The target is a heat-shock protein, or possibly one domain of it, from an unclassified Candidatus Omnitrophota bacterium. The site is a patch of beta strands and adjoining loops, and the binder is a 116-residue nanobody. All structures here are computed, as is every verdict on whether a substitution helps, hurts or preserves binding.

Target sequence: MWRFIMENEILKPTVCPNVLVKHDDKNEGLDVEVDLPAVDKNKIDLTLGESGFCVYAERDDEKYEGCFHLAHLVNKNKAKAKYENGLLKFNVPFKESIKEKNIRIE

Starting nanobody: EVKLVESGGGLVQPGGSLRLSCAASGSISRIHIVGWYRQTPGKQRDLVADIFRNGVTNYGDSVKGRFTISRDNTKNTVYLQMNSLKPEDTAVYYCYGLGMGSGEYWGQGTQVTVSS

Computed backbone of the complex, before any changes:
């Protein structure tokens, strides 16, 4: 009598991606890099809120999934993202509370 | 379809307390960040508080120390305990959710009025 080992329900392992967050050069927003090696660009889902973001991505043998807190509130509507060489990169400006150095004129 | 339904708003005197509830119908497992925004007439919605699925919380500066957000994943419900209420807390309070691939979810709003 044959017994089959059924692996039809093997779920891909879920991995939390590595993330690097830095202030940008002008200290006007955040530069974010998410390490997503060998994913299908068309299966990347980046969802940005004012206090954090969530990323989901798939490749043949793994899923990447994670939500990450941002230490500053951000303007989610002005984020721009690119995926190149296994990295998802985006910049997002701080939520607008603009009080930069004003030169006082008498 | 996920729907967010607020309750607990009302009229309260300064210094008083209210507890808002936001119940999610449908699969809340797709909502990773859930919380509260508030809006006064003529102004943009401002973040009051939110909570991540993993328990991380954020608060707006004007409510820190007075408001507490919590999440009951077994009941698909988020609570906002509002203490030491001030007239400037008067607003429509909206439940808000953010999920992977689903975008944003908003409730219909509940009025909170803090007045003598």
């Amino acid at each position: 009598m044959w017994r089959f080992i059924m692996e039809n329900e093997i779920l891909k392992p879920t991995v939390c991606p590595n993330v690097l967050v830095k202030h940008d050069d002008k200290n006007e927003g955040l530069d974010v890099e998410v390490d997503l090696p060998a994913v299908d660009k068309n299966k990347i889902d980046l969802t940005l809120g004012e206090s954090g973001f969530c990323v989901y991505a798939e490749r043949d043998d793994e899923k990447y999934e994670g939500c990450f807190h941002l230490a500053h509130l951000v303007n989610k509507n002005k984020a721009k993202a690119k995926y190149e060489n296994g990295l998802l990169k985006f910049n997002v400006p701080f939520k607008e509370s603009i009080k930069e150095k004003n030169i006082r004129i008498e | 379809e996920v729907k967010l339904v607020e309750s607990g708003g009302g009229l309260v005197q300064p210094g008083g307390s209210l507890r808002l509830s936001c119940a999610a119908s449908g699969s809340i497992s797709r909502i990773h960040i859930v919380g509260w925004y508030r809006q006064t007439p003529g102004k943009q919605r401002d973040l009051v508080a939110d909570i991540f699925r993993n328990g991380v919380t954020n608060y707006g500066d004007s409510v820190k120390g007075r408001f507490t957000i919590s999440r009951d994943n077994t009941k698909n419900t988020v609570y906002l305990q509002m203490n030491s209420l001030k007239p400037e807390d008067t607003a429509v309070y909206y439940c808000y959710g953010l999920g992977m691939g689903s975008g944003e979810y908003w409730g219909q709003g509940t009025q909170v009025t803090v007045s003598s």

Numbering runs sequentially along each chain, with no antibody scheme. Substitutions are always in the binder, and each variant is built on and compared with the reference, meaning the best design so far.

Computed against the starting design, Y96→F with G101→I comes out about flat for binding. In CDR3, F96 gives up a marginal contact with target G49, and I101 rests against target Y56, where glycine only grazed target D45 and T47. Binder L98 also loses target L48, so gains and losses may cancel.

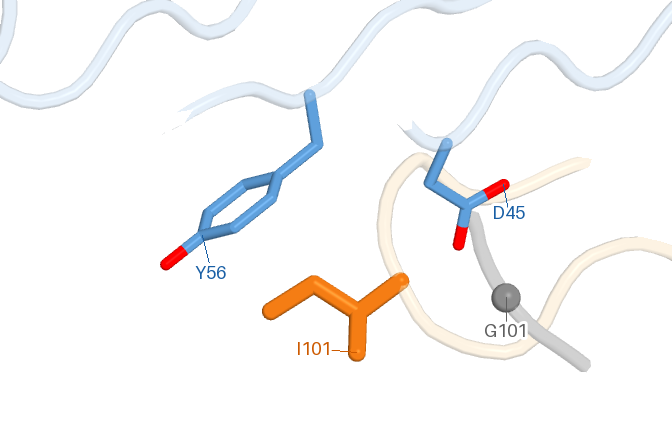
G101→I near target D45 and Y56, with the old side chain in gray, the new one in orange and target residues in blue. These views use one predicted model apiece and draw its polar contacts as dashes; the discussion ignores those that don't recur across predictions.

Consider D50→R with G101→A, which is predicted to worsen binding greatly. D50 in CDR2 hydrogen bonds to target S51, whereas the variant has no reliable placement on the target. A long, positive arginine may be a poor stand-in for that short acid, though the alanine could contribute too.

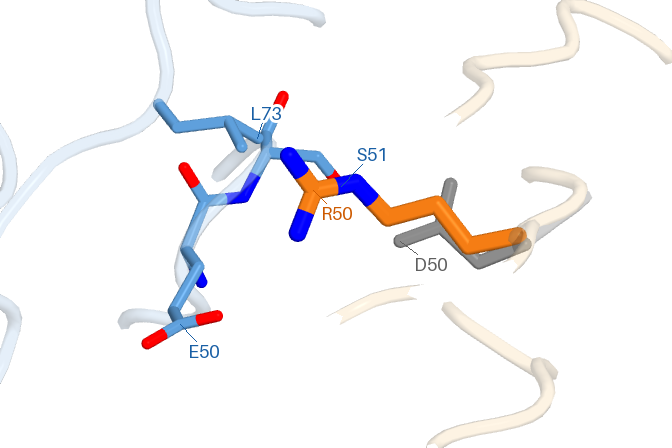
D50→R laid onto the earlier pose, with target E50, S51 and L73.

The G99→L plus G101→D variant is predicted to bind less strongly than the reference. Both glycines lie lightly against target T47, and G101 is also near target D45. No dependable pose emerges, but lost loop flexibility or repulsion between the aspartates could be responsible.

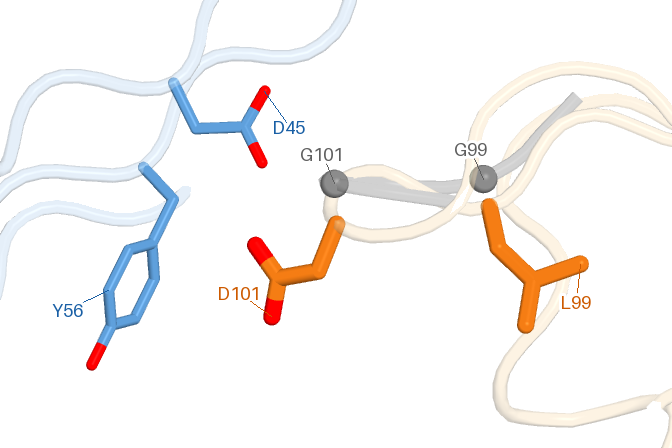
G99→L and G101→D laid onto the earlier pose, with target D45 and Y56.

N58→G with E104→I leaves the modelled hold on the target much looser. The pair removes both a CDR2 hydrogen bond to target H69 and a CDR3 salt bridge to target K76. The resulting pose is uncertain, and I can't say which loss matters more.

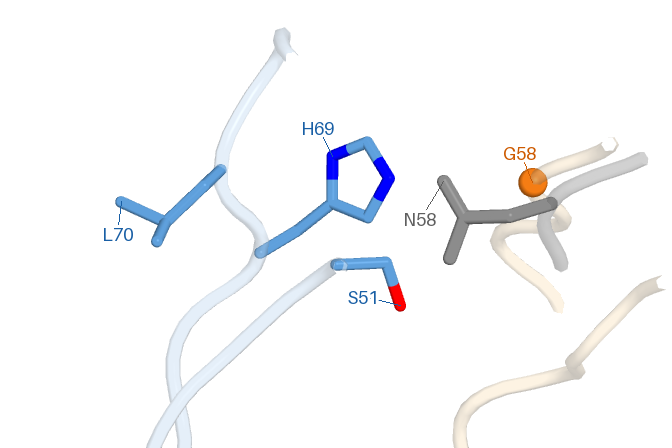
N58→G with target S51, H69 and L70.

In the F52→V variant, the predicted association is weaker than in the reference. This CDR2 phenylalanine spreads across target G52, C67, F68 and H69, and with valine the binder has no well-defined position. Valine is presumably too small to cover that surface.

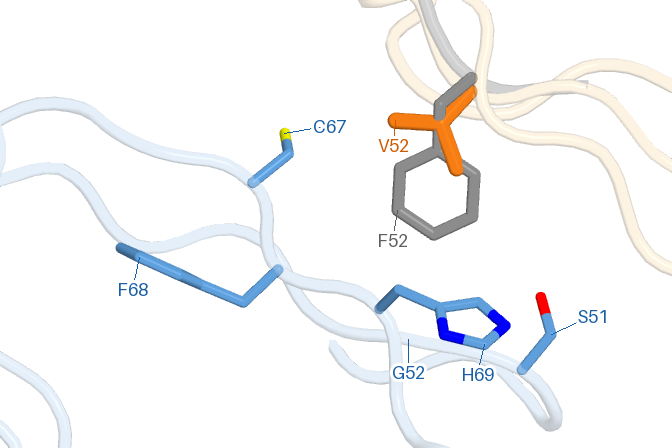
F52→V laid onto the earlier pose, with target S51, G52, C67, F68 and H69.

I33→H with L98→Y computes as negative for binding. Originally, I33 in CDR1 skims target S51, G52 and C54, while L98 sits against target T47 and L48. Either new ring might crowd the strands, but the pose is too uncertain to tell.

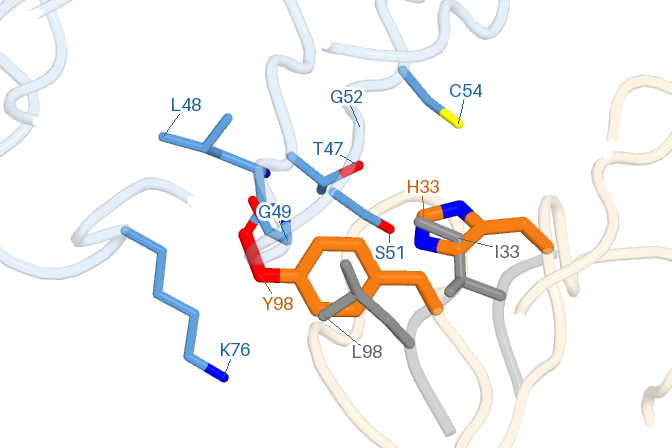
I33→H and L98→Y with target T47, L48, G49, S51, G52, C54 and K76.

Consider L98→I, which is expected to improve binding and becomes the reference. Isoleucine keeps target T47 and trades target L48 for K76. The pose shifts, bringing binder H32 onto target T47 and binder N54 onto target C67, while binder F52 and V56 leave target H69. Branching closer to the backbone may let the whole nanobody seat better.

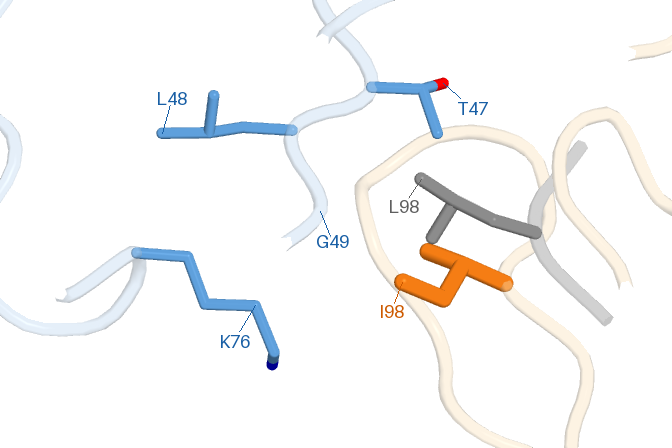
L98→I with target T47, L48, G49 and K76.

The R53→D variant is predicted to bind about as strongly as the reference. This CDR2 arginine only brushes target Y56 and C67, and aspartate has no lasting contact. The pose moves and binder H32, I33 and F52 rearrange their contacts, but the charge reversal seems to matter little here.

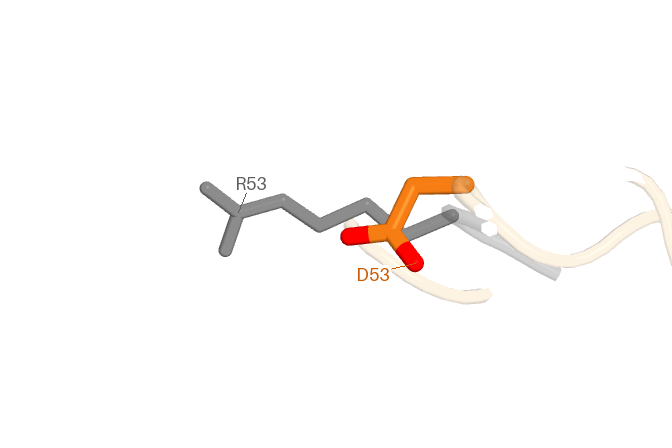
R53→D with the old binder laid onto the new pose and no target residue close enough to draw.

N58→F makes the computed grip tighter and is carried forward. Asparagine lay against target S51 and H69 and hydrogen bonded to the latter. Phenylalanine gives up that bond, keeps both neighbours and reaches target L73. Covering that leucine plausibly repays the lost polar interaction.

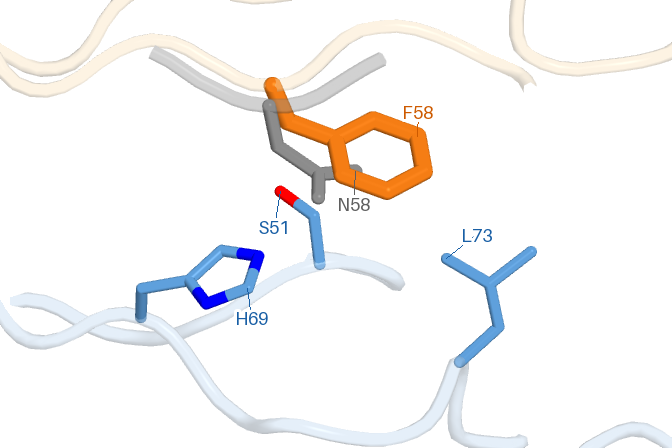
N58→F with target S51, H69 and L73.

With I98→M, the predicted interaction is weaker than in the reference. Methionine leaves target T47 for L48 and G49, and binder S102 loses its hydrogen bond to the backbone of target L46. A longer, more flexible chain seems to hold CDR3 less well than isoleucine does.

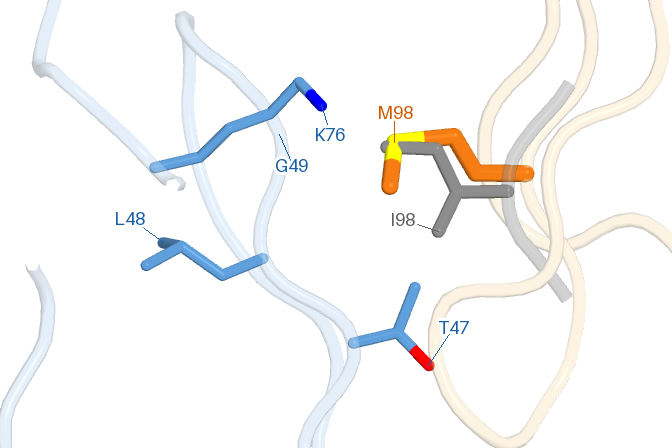
I98→M with target T47, L48, G49 and K76.

Computed against the reference, S102→N is roughly flat for binding. Serine hydrogen bonds to the backbone of target L46, and asparagine to that of both L46 and L48. The extra bond brings no clear gain, perhaps because polar groups must shed water to form it.

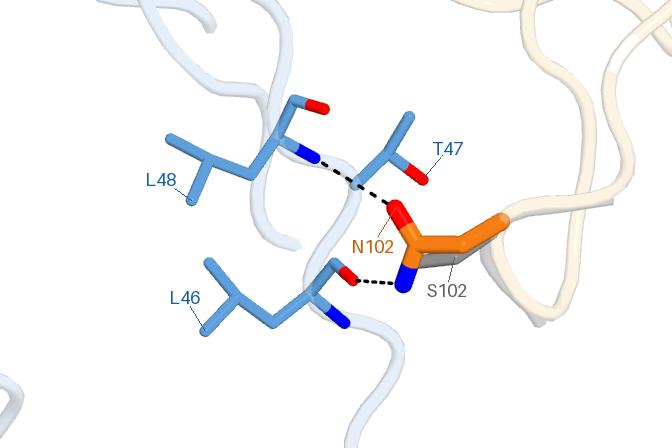
S102→N with target L46, T47 and L48.

Consider Y96→F on its own, which is expected to leave binding about the same. In this reference the tyrosine hydroxyl hydrogen bonds to target K76, which phenylalanine cannot do. Binder H32 gains a hydrogen bond to target Y56, and binder F58 loses target H69. The hydroxyl looks dispensable.

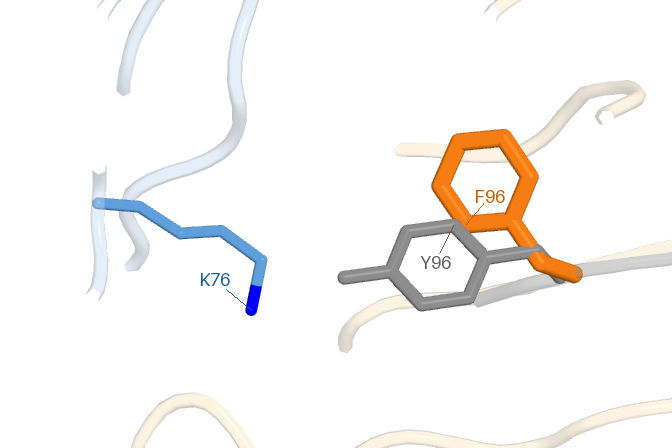
Y96→F with target K76.

The F52→L plus S102→L variant is predicted to bind far less strongly. L52 keeps target C67 and F68 but loses G52, and L102 cannot make serine's hydrogen bond to the target L46 backbone. Binder H32 also leaves target Y56, while binder V56 gains target H69. Both the missing ring and the missing polar group are plausible causes.

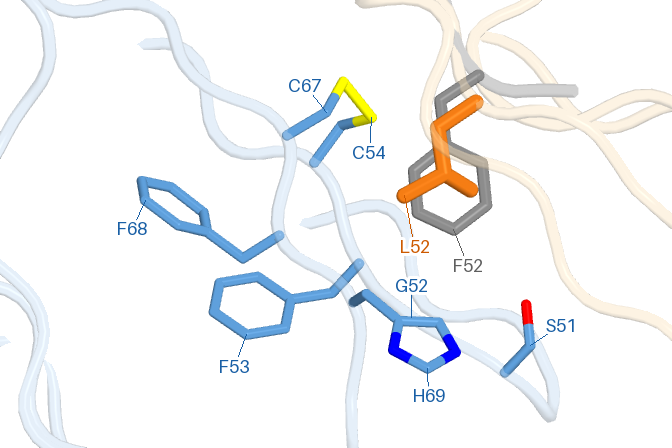
F52→L with target S51, G52, F53, C54, C67, F68 and H69.

H32→N with V56→I leaves the modelled hold tighter, and both enter the reference. In CDR1, N32 keeps target T47 and C54, drops Y56 and adds a hydrogen bond to T47. In CDR2, I56 covers target C67, F68 and H69, where valine hardly reached H69. Binder F52 gains target F53 and H69, and the backbone of binder T57 bonds to target H69, although binder F58 loses that residue. The fit looks closer in both loops, so the credit stays with the pair.

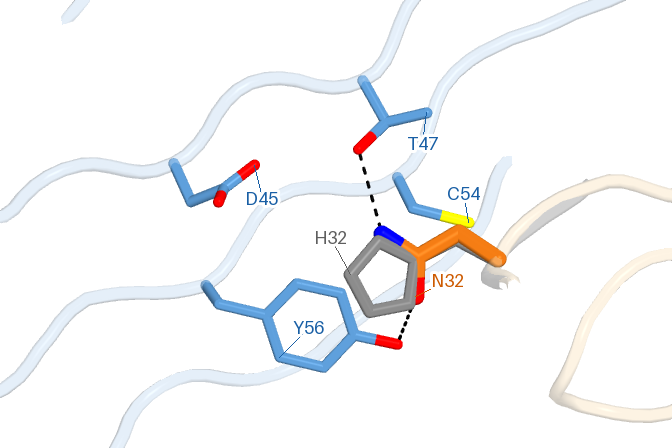
H32→N with target D45, T47, C54 and Y56.

In the F52→I plus T57→S variant, predicted binding is much weaker. Isoleucine retains target G52 and C67 but loses F53, C54 and H69. The backbone bond from binder position 57 to target H69 disappears, and binder I56 loses target F68. This fits a need for the broad ring at 52, though the serine may share responsibility.

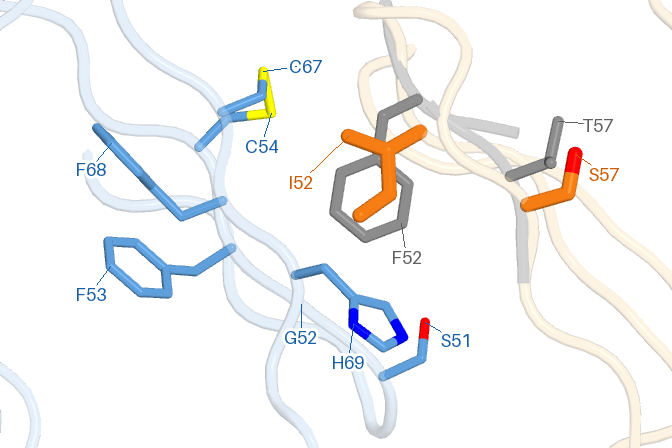
F52→I and T57→S with target S51, G52, F53, C54, C67, F68 and H69.

N54→D with F58→Y computes as negative for binding. Tyrosine touches target S51 and L73 just as phenylalanine does, and binder I98 picks up target K76. D54 stays against target C67 but loses the hydrogen bond to its backbone. I suspect the aspartate, which lacks asparagine's amide donor, but it is not tested alone.

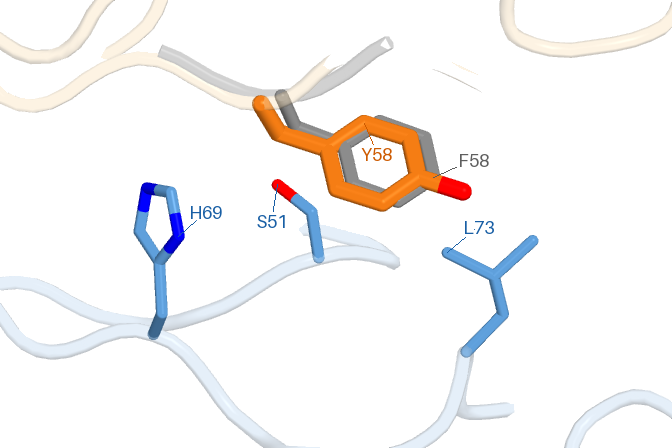
F58→Y with target S51, H69 and L73.

Consider F58→Y with S102→Q, which is predicted to improve binding, so both are kept. Y58 again preserves the contacts with target S51 and L73. Glutamine moves the hydrogen bond at 102 from the backbone of target L46 to that of L48, and also lies against L48. Its longer reach may help, although neither substitution is isolated.

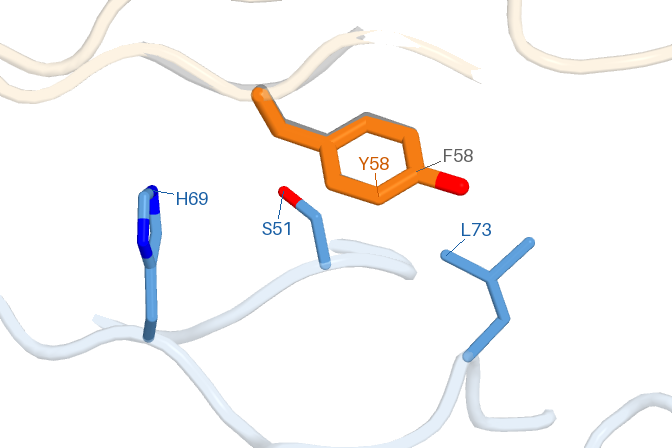
F58→Y beside target S51, H69 and L73.

That variant is the overall best, carrying H32→N, V56→I, N58→Y, L98→I and S102→Q. It is predicted to bind far better than the start, with a confidently modelled interface.

Final nanobody: EVKLVESGGGLVQPGGSLRLSCAASGSISRINIVGWYRQTPGKQRDLVADIFRNGITYYGDSVKGRFTISRDNTKNTVYLQMNSLKPEDTAVYYCYGIGMGQGEYWGQGTQVTVSS

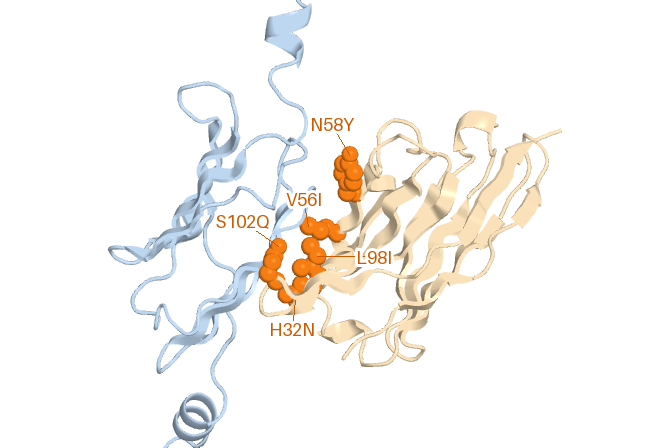
The final complex, with the target in pale blue, the binder in pale orange and side chains that differ from the start as orange spheres.

For this target, the predictions favor aromatic and hydrophobic cover from CDR2. Keep binder F52 over target G52, F53, C67 and H69, and put phenylalanine or tyrosine at 58 to reach target L73. In CDR3, isoleucine at 98, against target T47, does better than leucine or methionine. Binder I56 on target F68 and H69 and binder N32 on target T47 are supported as a pair.

Around that core, the models favor polar groups that meet the target's backbone, with binder N54 at target C67 and a polar residue at 102, glutamine in the best design, at target L46 or L48. Binder Y37 with target E50, binder D50 with target S51 and binder E104 with target K76 appear in both the starting and final models, though none is probed alone. Positions 53 and 96 look tolerant where tested, even though binder R53 ends up in a salt bridge with target E65.

The clearest thing to avoid is an aliphatic residue at 52, since every variant carrying one is predicted to bind worse. Methionine at 98 also computes poorly. Be wary of arginine at 50, aspartate at 54, glycine at 58 and leucine at 102 as well, remembering that each appears only alongside another substitution.